# Changing a minibinder for the ribonuclease P protein, step by step

The target is the protein component of ribonuclease P from Bacillales.

Target sequence: MKKKNRIKKNEDFQQVFKKGKSIANRQFVIYTLHRAEEKEFRLGLSVSKKIGNAVTRNRVKRLVKQIFLEEKDFLSTGKDYIVIARKPAAELNYEEVRNSLFHLFKKARLLTKKKNGEK

Starting minibinder: QLPEPSPARVTRVVRRAFAQGPEGRRRLVRLLRENGFPVEDDADEQDIMRRLKHLPADELAEEEARQ

A model of the two together, with the target as the first chain:
Amino acid sequence: MKKKNRIKKNEDFQQVFKKGKSIANRQFVIYTLHRAEEKEFRLGLSVSKKIGNAVTRNRVKRLVKQIFLEEKDFLSTGKDYIVIARKPAAELNYEEVRNSLFHLFKKARLLTKKKNGEK
Amino acid sequence: QLPEPSPARVTRVVRRAFAQGPEGRRRLVRLLRENGFPVEDDADEQDIMRRLKHLPADELAEEEARQ
Repeated sequence: MKKKNRIKKNEDFQQVFKKGKSIANRQFVIYTLHRAEEKEFRLGLSVSKKIGNAVTRNRVKRLVKQIFLEEKDFLSTGKDYIVIARKPAAELNYEEVRNSLFHLFKKARLLTKKKNGEK
Repeated sequence: QLPEPSPARVTRVVRRAFAQGPEGRRRLVRLLRENGFPVEDDADEQDIMRRLKHLPADELAEEEARQ
């Protein structure tokens, strides 16, 4: 995932928590904050220490990043996203992570009907 | 919408922890960080409440028992 699509500064993370909207299911919490000056999304990831060891936490992080990259053309742009992985996410394979994240994307109306940036 | 703790329950847990002084706040900060919520050491009550509402139910109950 490119540097421009990652939230890097702690202060930017904190603004999403302070001012953003949130939605959750059993496996994930997603915070979103609209950023009018940005055309692309940015992603921040945090994984509960209760999910498991570093190998498991890194696998979950990679799956979430993969899904955001695959769906970037359809994800609502101009937003910062923070995804928090909960303990039950440790048990999920790729398709299950995708389904769980899409459940939240749909409930929070984060999917567009048309590809972003397509001409 | 997910079943979430009531705003009143979250408010009570946070206010009781802050009433216990810096130790109570530090306990909530550690609990949130352990559950994957980045939070600053000097987070105020509202900052903590915005995160605590998504804490797993068993974690919140354990905190209540400590109070």

All structures and binding effects here are computed, not measured.

## Step 1: Positions 7, 35, 38 and 50

What happens when the binder takes p.Pro7Val, p.Asn35Arg, p.Pro38Glu and p.Arg50Leu together? Pro7 has no lasting contact, Asn35 rests against target Lys50, and Pro38 against target Phe17 and Ser46. Arg50 hydrogen-bonds with target Lys18 and Tyr31.

Prediction: Affinity decreases sharply, and no reliable complex emerges. A charge beside the target's Phe17 ring may be unfavorable, but no single change can be blamed. The starting design remains the parent sequence, the best so far, on which each step builds.

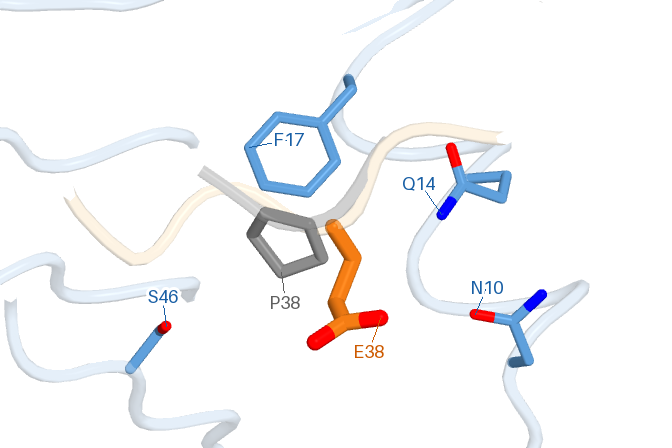
The p.Pro38Glu change laid onto the earlier pose, with the old side chain gray, the new one orange, and target Asn10, Gln14, Phe17 and Ser46 blue. Here and below, any dashes link polar atoms that lie close in one sampled model; the text counts only contacts that most of the models share.

## Step 2: Position 51

What does p.Arg51Met do in the binder's third helix? The arginine hydrogen-bonds to target Gln14 and leans on target Phe17.

Prediction: Affinity is about unchanged, so the parent sequence stays. Methionine keeps the Phe17 contact but loses the Gln14 bond, and binder Arg50 loses its backbone bond to target Tyr31. Arginine's hydrocarbon stem may matter more here than its charged tip.

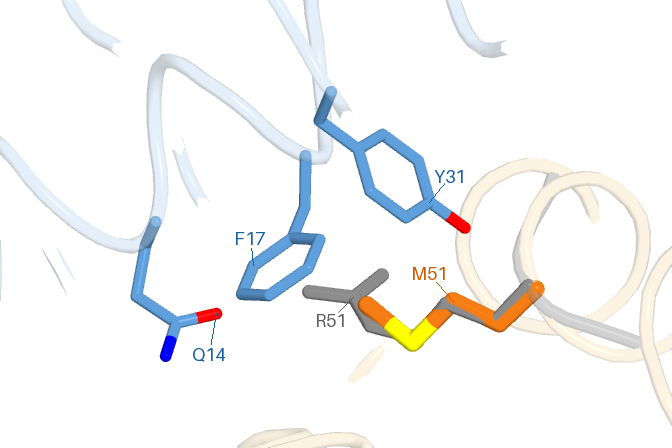
The p.Arg51Met change beside target Gln14, Phe17 and Tyr31.

## Step 3: Positions 1, 35, 36 and 47

How do p.Gln1Asp, p.Asn35Gln, p.Gly36Leu and p.Asp47Gln fare together? Gln1 grazes target Lys107, Asn35 and Asp47 touch target Lys50 and Lys18 respectively, and Gly36's backbone hydrogen-bonds to target Ser46.

Prediction: Affinity decreases greatly, and the changes are dropped. The binder cannot be placed with confidence. Leucine might crowd the spot where glycine approaches the target strand, though its effect is not isolated.

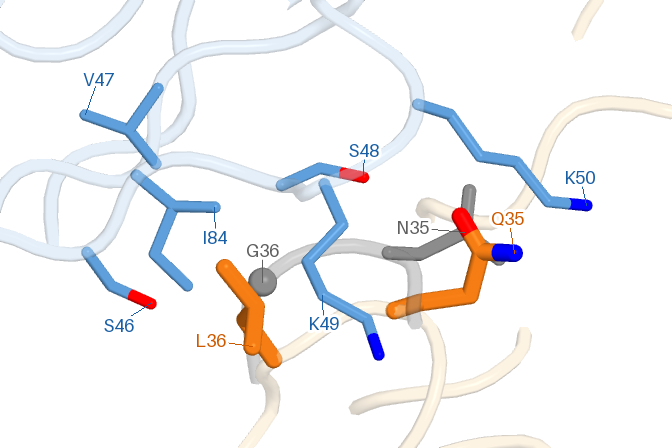
The p.Gly36Leu and p.Asn35Gln changes near target Ser46 to Lys50 and Ile84.

## Step 4: Positions 34 to 37

What follows from p.Glu34Asp, p.Asn35Gln, p.Gly36Asn and p.Phe37Val, where the second helix becomes a loop? The Glu34 and Gly36 backbones hydrogen-bond with target Ser46, Ser48 and Lys49. Asn35 touches target Lys50, and Phe37 lies against target Tyr31 and Ile84.

Prediction: A large decrease in affinity, with no dependable binding geometry, leaves the parent sequence in place. Losing the aromatic ring and the compact glycine could both contribute.

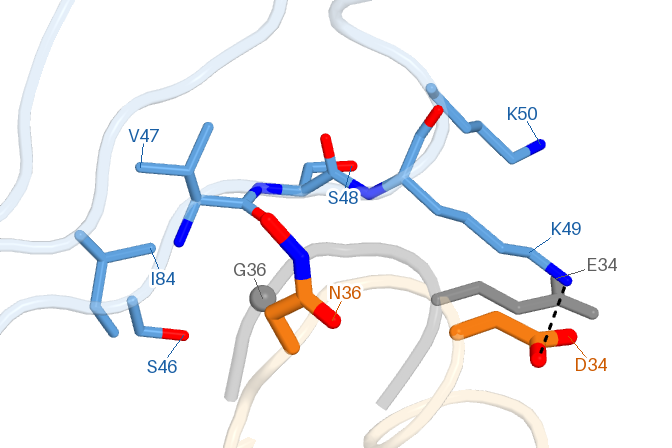
The p.Gly36Asn and p.Glu34Asp changes near target Ser46 to Lys50 and Ile84.

## Step 5: Position 47

What is the effect of p.Asp47Tyr? This third-helix aspartate sits against target Lys18.

Prediction: Affinity decreases steeply, and tyrosine is set aside. There is no trustworthy complex to inspect, but the ring may be too bulky for this site.

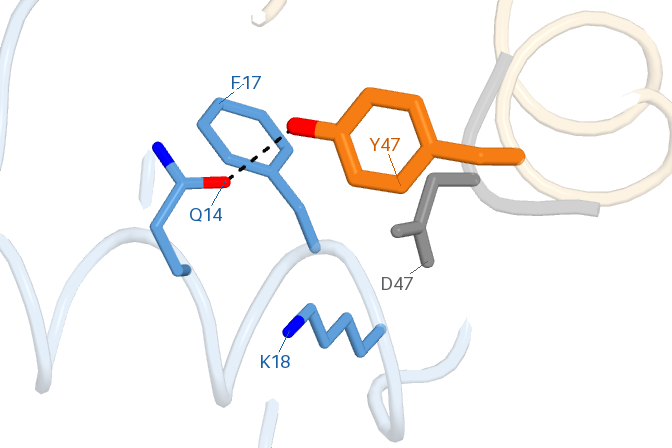
The p.Asp47Tyr change beside target Gln14, Phe17 and Lys18.

## Step 6: Position 52

What does p.Leu52Ala do? Leu52, also in the third helix, makes no consistent contact with the target.

Prediction: Affinity increases, and this variant becomes the parent sequence. Alanine makes no steady contact either, and binder Asp47 stops touching target Lys18. The contacts do not explain the gain.

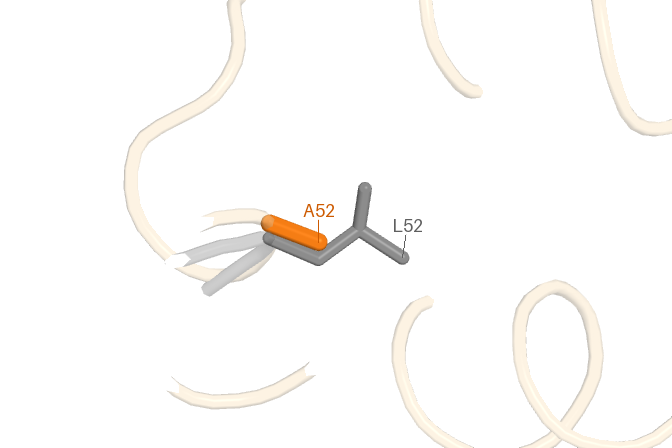
The p.Leu52Ala change, with no target residue near enough to draw.

## Step 7: Position 40

How does the binder's loop respond to p.Glu40Asn? In the new parent sequence, Glu40 hydrogen-bonds to target Asn10 and rests against target Gln14.

Prediction: Affinity increases, so Asn40 is carried forward. It keeps both contacts. Since both partners are neutral amides, a shorter, uncharged side chain may serve them at a lower cost in shedding water.

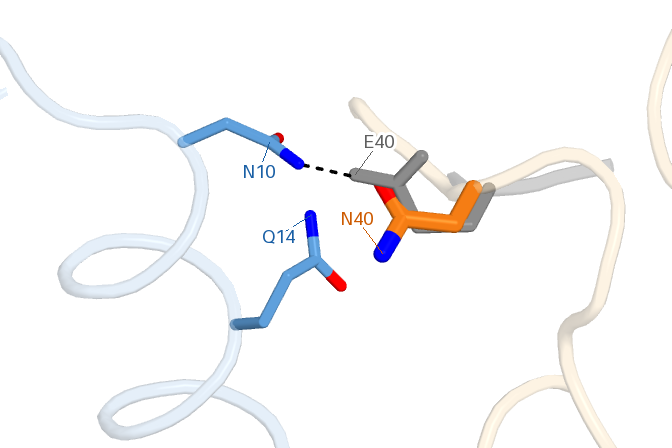
The p.Glu40Asn change beside target Asn10 and Gln14.

## Step 8: Position 51

What does p.Arg51Met do with Ala52 and Asn40 in place? Arg51 still bonds to target Gln14 and touches target Phe17.

Prediction: Affinity holds roughly level, and the change is not kept. Methionine retains only the Phe17 contact, and binder Leu2 leaves target Arg86. In possible compensation, binder Pro38 and Asn40 gain hydrogen bonds to Gln14, and binder Asp47 forms a salt bridge with target Lys18.

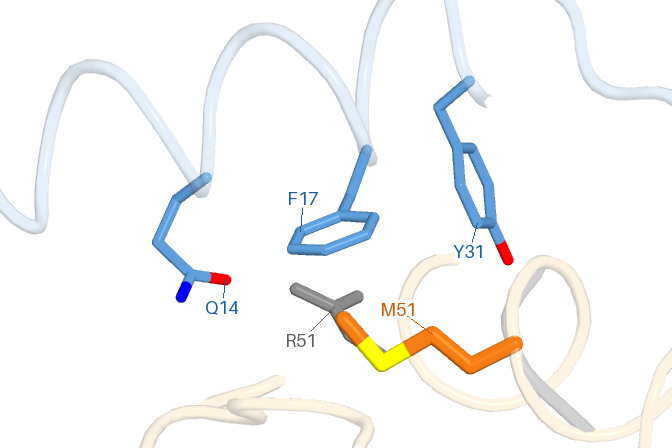
The p.Arg51Met change with target Gln14, Phe17 and Tyr31.

## Step 9: Position 51

What if p.Arg51Ile replaces that same arginine beside target Gln14 and Phe17?

Prediction: Affinity decreases, so arginine stays. Isoleucine touches Phe17 without bonding to Gln14, and binder Arg50 loses its bond to target Tyr31. Methionine tolerated those losses in step 2, so the likelier problem is shape: isoleucine branches next to the backbone and adapts less easily.

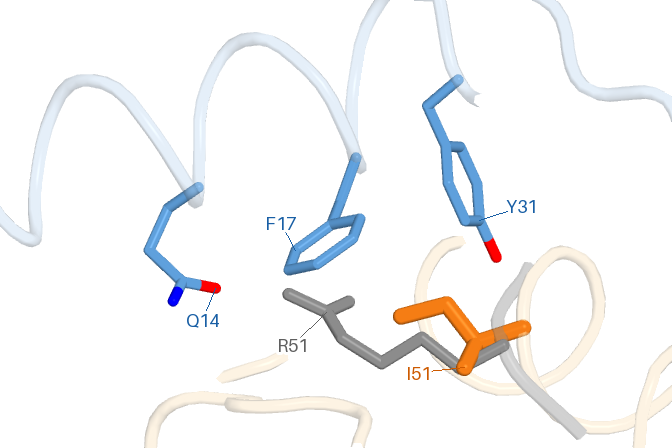
The p.Arg51Ile change with target Gln14, Phe17 and Tyr31.

## Step 10: Position 39

What comes of p.Val39Tyr? This loop valine only brushes target Gln14.

Prediction: Affinity decreases markedly, and valine is retained. Tyrosine finds no steady partner. Binder Asn40 loses its bond to target Asn10 and binder Leu2 leaves target Arg86, although binder Glu34 gains a salt bridge to target Lys50. The large ring may displace the loop.

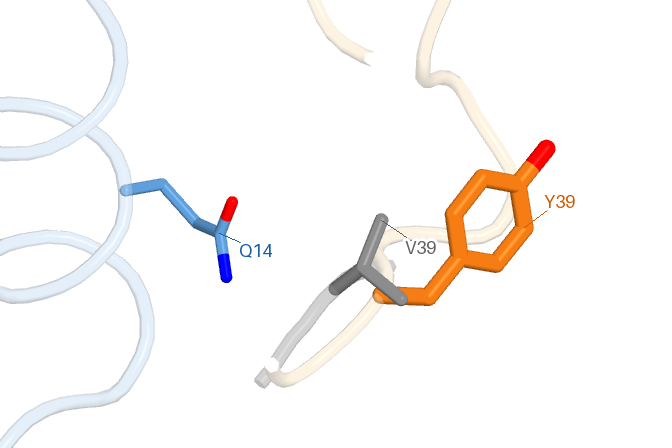
The p.Val39Tyr change near target Gln14.

## Step 11: Positions 2, 35, 50 and 54

How do p.Leu2Ala, p.Asn35Tyr, p.Arg50Lys and p.His54Leu act together? Leu2 touches target Arg86 and Pro88, Asn35 now only skims the target, and Arg50 engages target Lys18 and Tyr31. His54 contacts target Ser22, Val29 and Arg86.

Prediction: Affinity decreases sharply, no convincing complex forms, and the set is discarded. Leucine cannot reproduce histidine's side-chain hydrogen bond to Ser22, one of several possible causes.

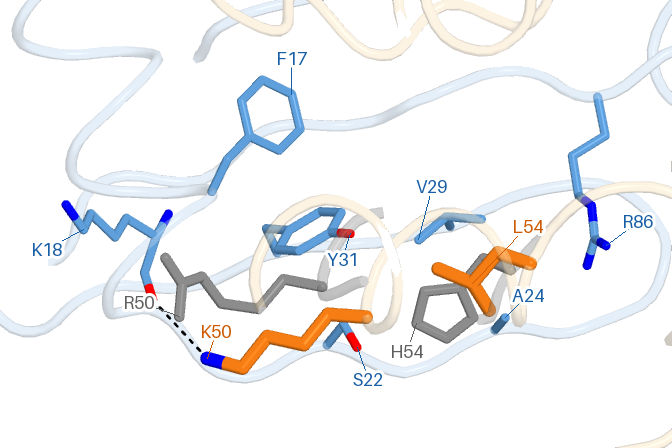
The p.His54Leu and p.Arg50Lys changes among target Lys18, Ser22, Val29, Tyr31 and Arg86.

## Step 12: Positions 34, 35, 50 and 51

What about p.Glu34Ala, p.Asn35Arg, p.Arg50Leu and p.Arg51Leu? Glu34's backbone bonds to target Ser48 and Lys49, while Asn35 makes only glancing contacts. Arg50 meets target Lys18 and Tyr31, and Arg51 meets target Gln14 and Phe17.

Prediction: The parent sequence stands, as affinity decreases greatly and the binder's placement becomes uncertain. The leucines remove hydrogen-bonding groups facing a target helix, which may contribute.

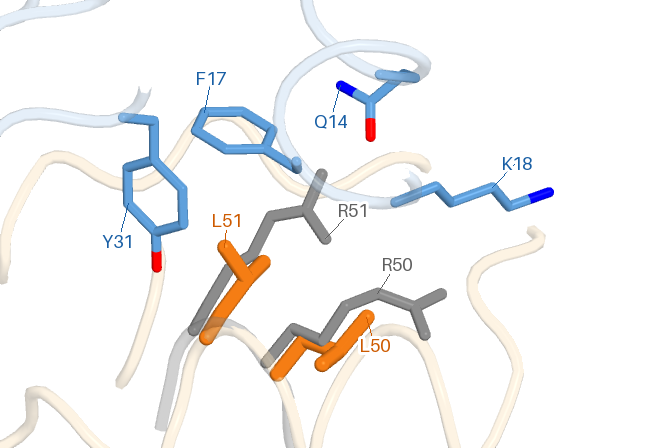
The p.Arg50Leu and p.Arg51Leu changes beside target Gln14, Phe17, Lys18 and Tyr31.

## Step 13: Position 54

What does p.His54Ser do? His54 lies against target strand residues Ser22 and Val29, hydrogen-bonds to Ser22, and bonds through its backbone to target Arg86.

Prediction: Affinity decreases strongly, so histidine stays. Serine keeps the Val29 and Arg86 contacts and bonds to target Tyr31, but loses Ser22. Binder Leu2 and Glu4 also lose contacts with Arg86, and binder Arg50 its bond to Tyr31. Histidine's reach and ring probably help seat this region.

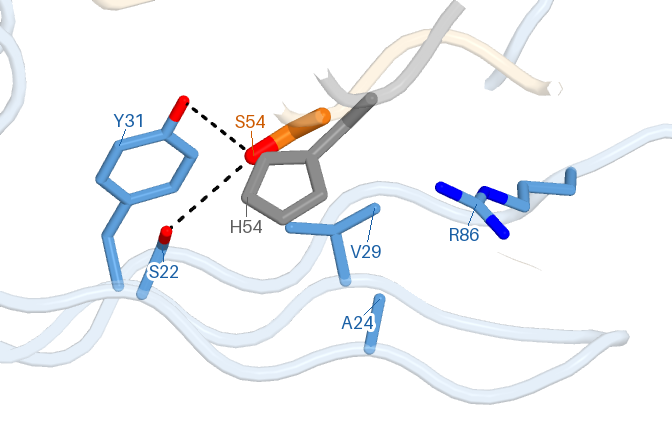
The p.His54Ser change among target Ser22, Ala24, Val29, Tyr31 and Arg86.

## Step 14: Position 51

How does p.Arg51Tyr compare with the arginine that contacts target Gln14 and Phe17?

Prediction: There is a large decrease in affinity, and tyrosine is not adopted. It touches Phe17, and the surrounding contacts shift as they did in step 8, so contacts alone do not explain the difference. A rigid ring may fit less comfortably than a flexible chain.

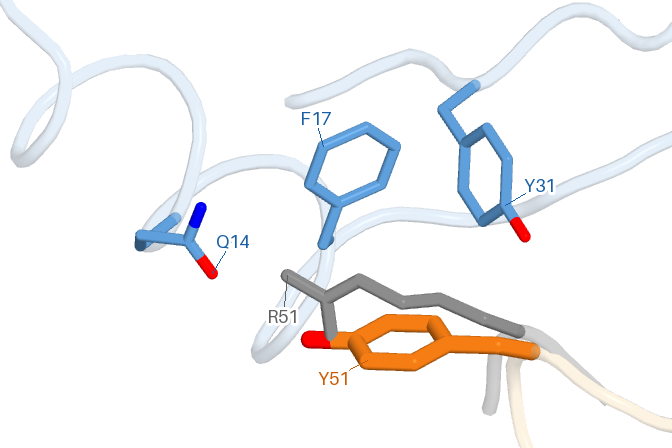
The p.Arg51Tyr change with target Gln14, Phe17 and Tyr31.

## Step 15: Position 36

What happens with p.Gly36Asn alone? This loop glycine hydrogen-bonds through its backbone to target Ser46.

Prediction: Affinity decreases steeply, and glycine remains. Asparagine keeps that bond and adds others to target Ser48 and Ala85, but binder Glu34 loses its backbone bonds to target Ser48 and Lys49. The new contacts apparently displace a more valuable backbone pairing.

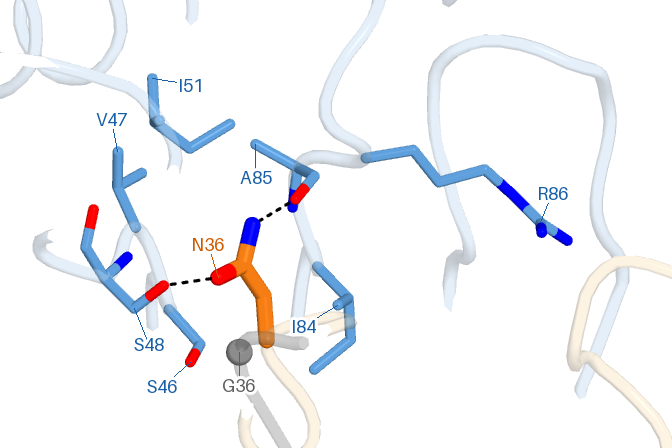
The p.Gly36Asn change near target Ser46, Val47, Ser48, Ile84 and Ala85.

## Step 16: Positions 4, 35, 38 and 50

What results from p.Glu4Pro, p.Asn35Arg, p.Pro38Glu and p.Arg50Glu? Glu4 forms a salt bridge with target Arg86, and Asn35 grazes the surface. Pro38 touches target Phe17 and Ser46, and Arg50 engages target Lys18 and Tyr31.

Prediction: Affinity decreases heavily, with no credible docked arrangement, and nothing is kept. Removing the salt bridge or putting a charge beside Phe17 might be responsible, but the effects cannot be separated.

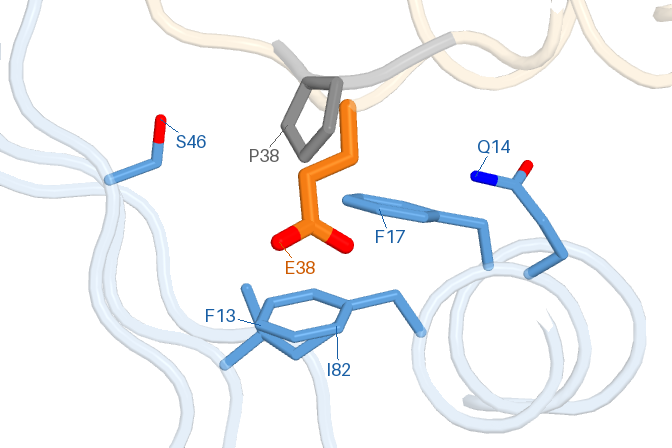
The p.Pro38Glu change laid onto the earlier pose, near target Phe13, Gln14, Phe17, Ser46 and Ile82.

## Step 17: Position 36

What does p.Gly36Thr do where glycine's backbone bonds to target Ser46?

Prediction: Affinity decreases sharply, leaving the parent sequence as it is. Threonine keeps the bond, touches target Val47 and Ser48, and bonds to target Ala85. As with asparagine, binder Glu34 loses its backbone pairing with target Lys49, suggesting that a side chain here wedges the chains apart.

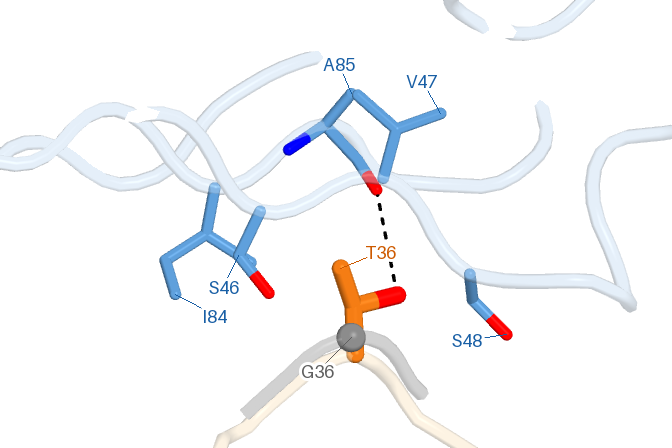
The p.Gly36Thr change near target Ser46, Val47, Ser48, Ile84 and Ala85.

## Step 18: Position 34

How does the second helix respond to p.Glu34His? Glu34 uses its backbone to bond with target Ser48 and Lys49.

Prediction: Affinity is essentially the same, and glutamate stays. Histidine preserves both bonds and touches target Lys50, which also gains a hydrogen bond from binder Asn35. This position seems to work mainly through its backbone.

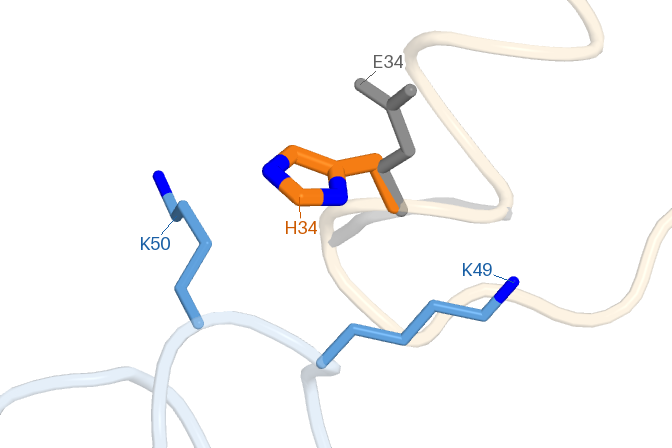
The p.Glu34His change beside target Lys49 and Lys50.

## Step 19: Positions 2, 3, 47 and 51

What do p.Leu2Ile, p.Pro3Arg, p.Asp47Thr and p.Arg51Met do together? Leu2 touches target Arg86 and Pro88, Pro3 and Asp47 have no steady partners, and Arg51 contacts target Gln14 and Phe17.

Prediction: Affinity increases, and all four changes enter the parent sequence. Ile2 keeps leucine's contacts, while Arg3 has no lasting partner. Thr47 and Met51 both rest on Phe17, and binder Pro38 and Asn40 gain hydrogen bonds to Gln14. Fuller coverage of Phe17 is a plausible reason, but methionine alone was neutral and no single change can take the credit.

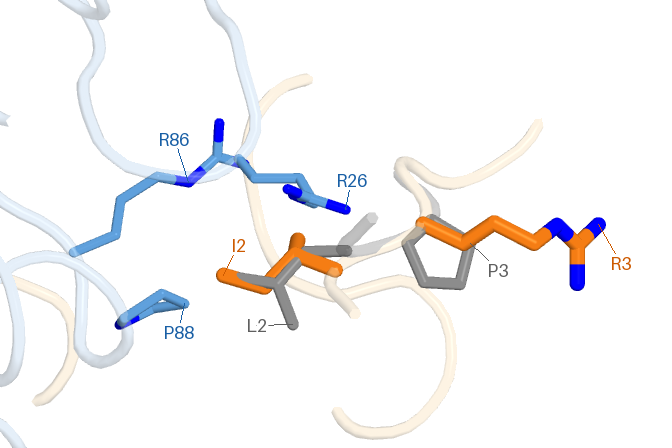
The p.Leu2Ile and p.Pro3Arg changes near target Arg26, Arg86 and Pro88.

## What this target wants from a binder

The best design comes from step 19 and carries p.Leu2Ile, p.Pro3Arg, p.Glu40Asn, p.Asp47Thr, p.Arg51Met and p.Leu52Ala. Its predicted affinity is far above the starting design's, and its interface is modelled with confidence.

Final sequence: QIREPSPARVTRVVRRAFAQGPEGRRRLVRLLRENGFPVNDDADEQTIMRMAKHLPADELAEEEARQ

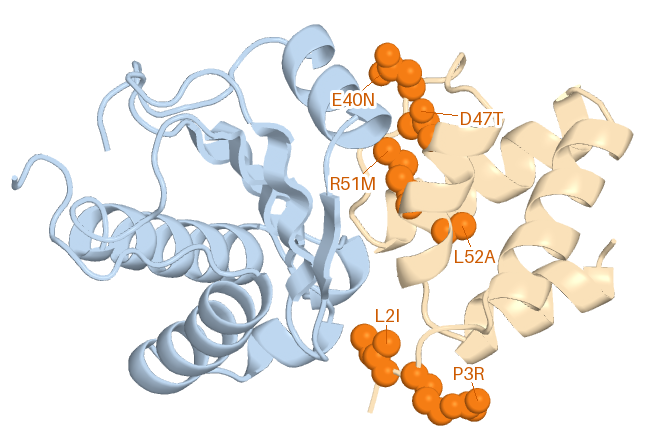
The whole final complex, with the target pale blue, the binder pale orange and side chains that differ from the start as orange spheres.

The predictions favor surrounding target Phe17 with modestly sized side chains: binder Pro38, Thr47 and a flexible, unbranched residue such as methionine at 51. They also favor neutral Asn40 facing target Asn10 and Gln14, and alanine over leucine at 52, for reasons the contacts leave open.

Along target Ser46 to Lys49, they favor close backbone hydrogen bonding from binder positions 34 and 36, with glycine at 36. The binder's aromatic Phe37 covers target Tyr31 and Ile84, and its His54 reaches target Ser22. Binder Arg50 meets target Lys18, Ile2 rests on target Arg86 and Pro88, and Glu4 and Glu59 pair with target Arg86 and Lys50. Of these supporting side chains, only His54 was tested alone.

The predictions argue against side chains at binder position 36, tyrosine at 39, 47 or 51, isoleucine at 51, and shrinking His54 to serine, even where the replacement makes new contacts.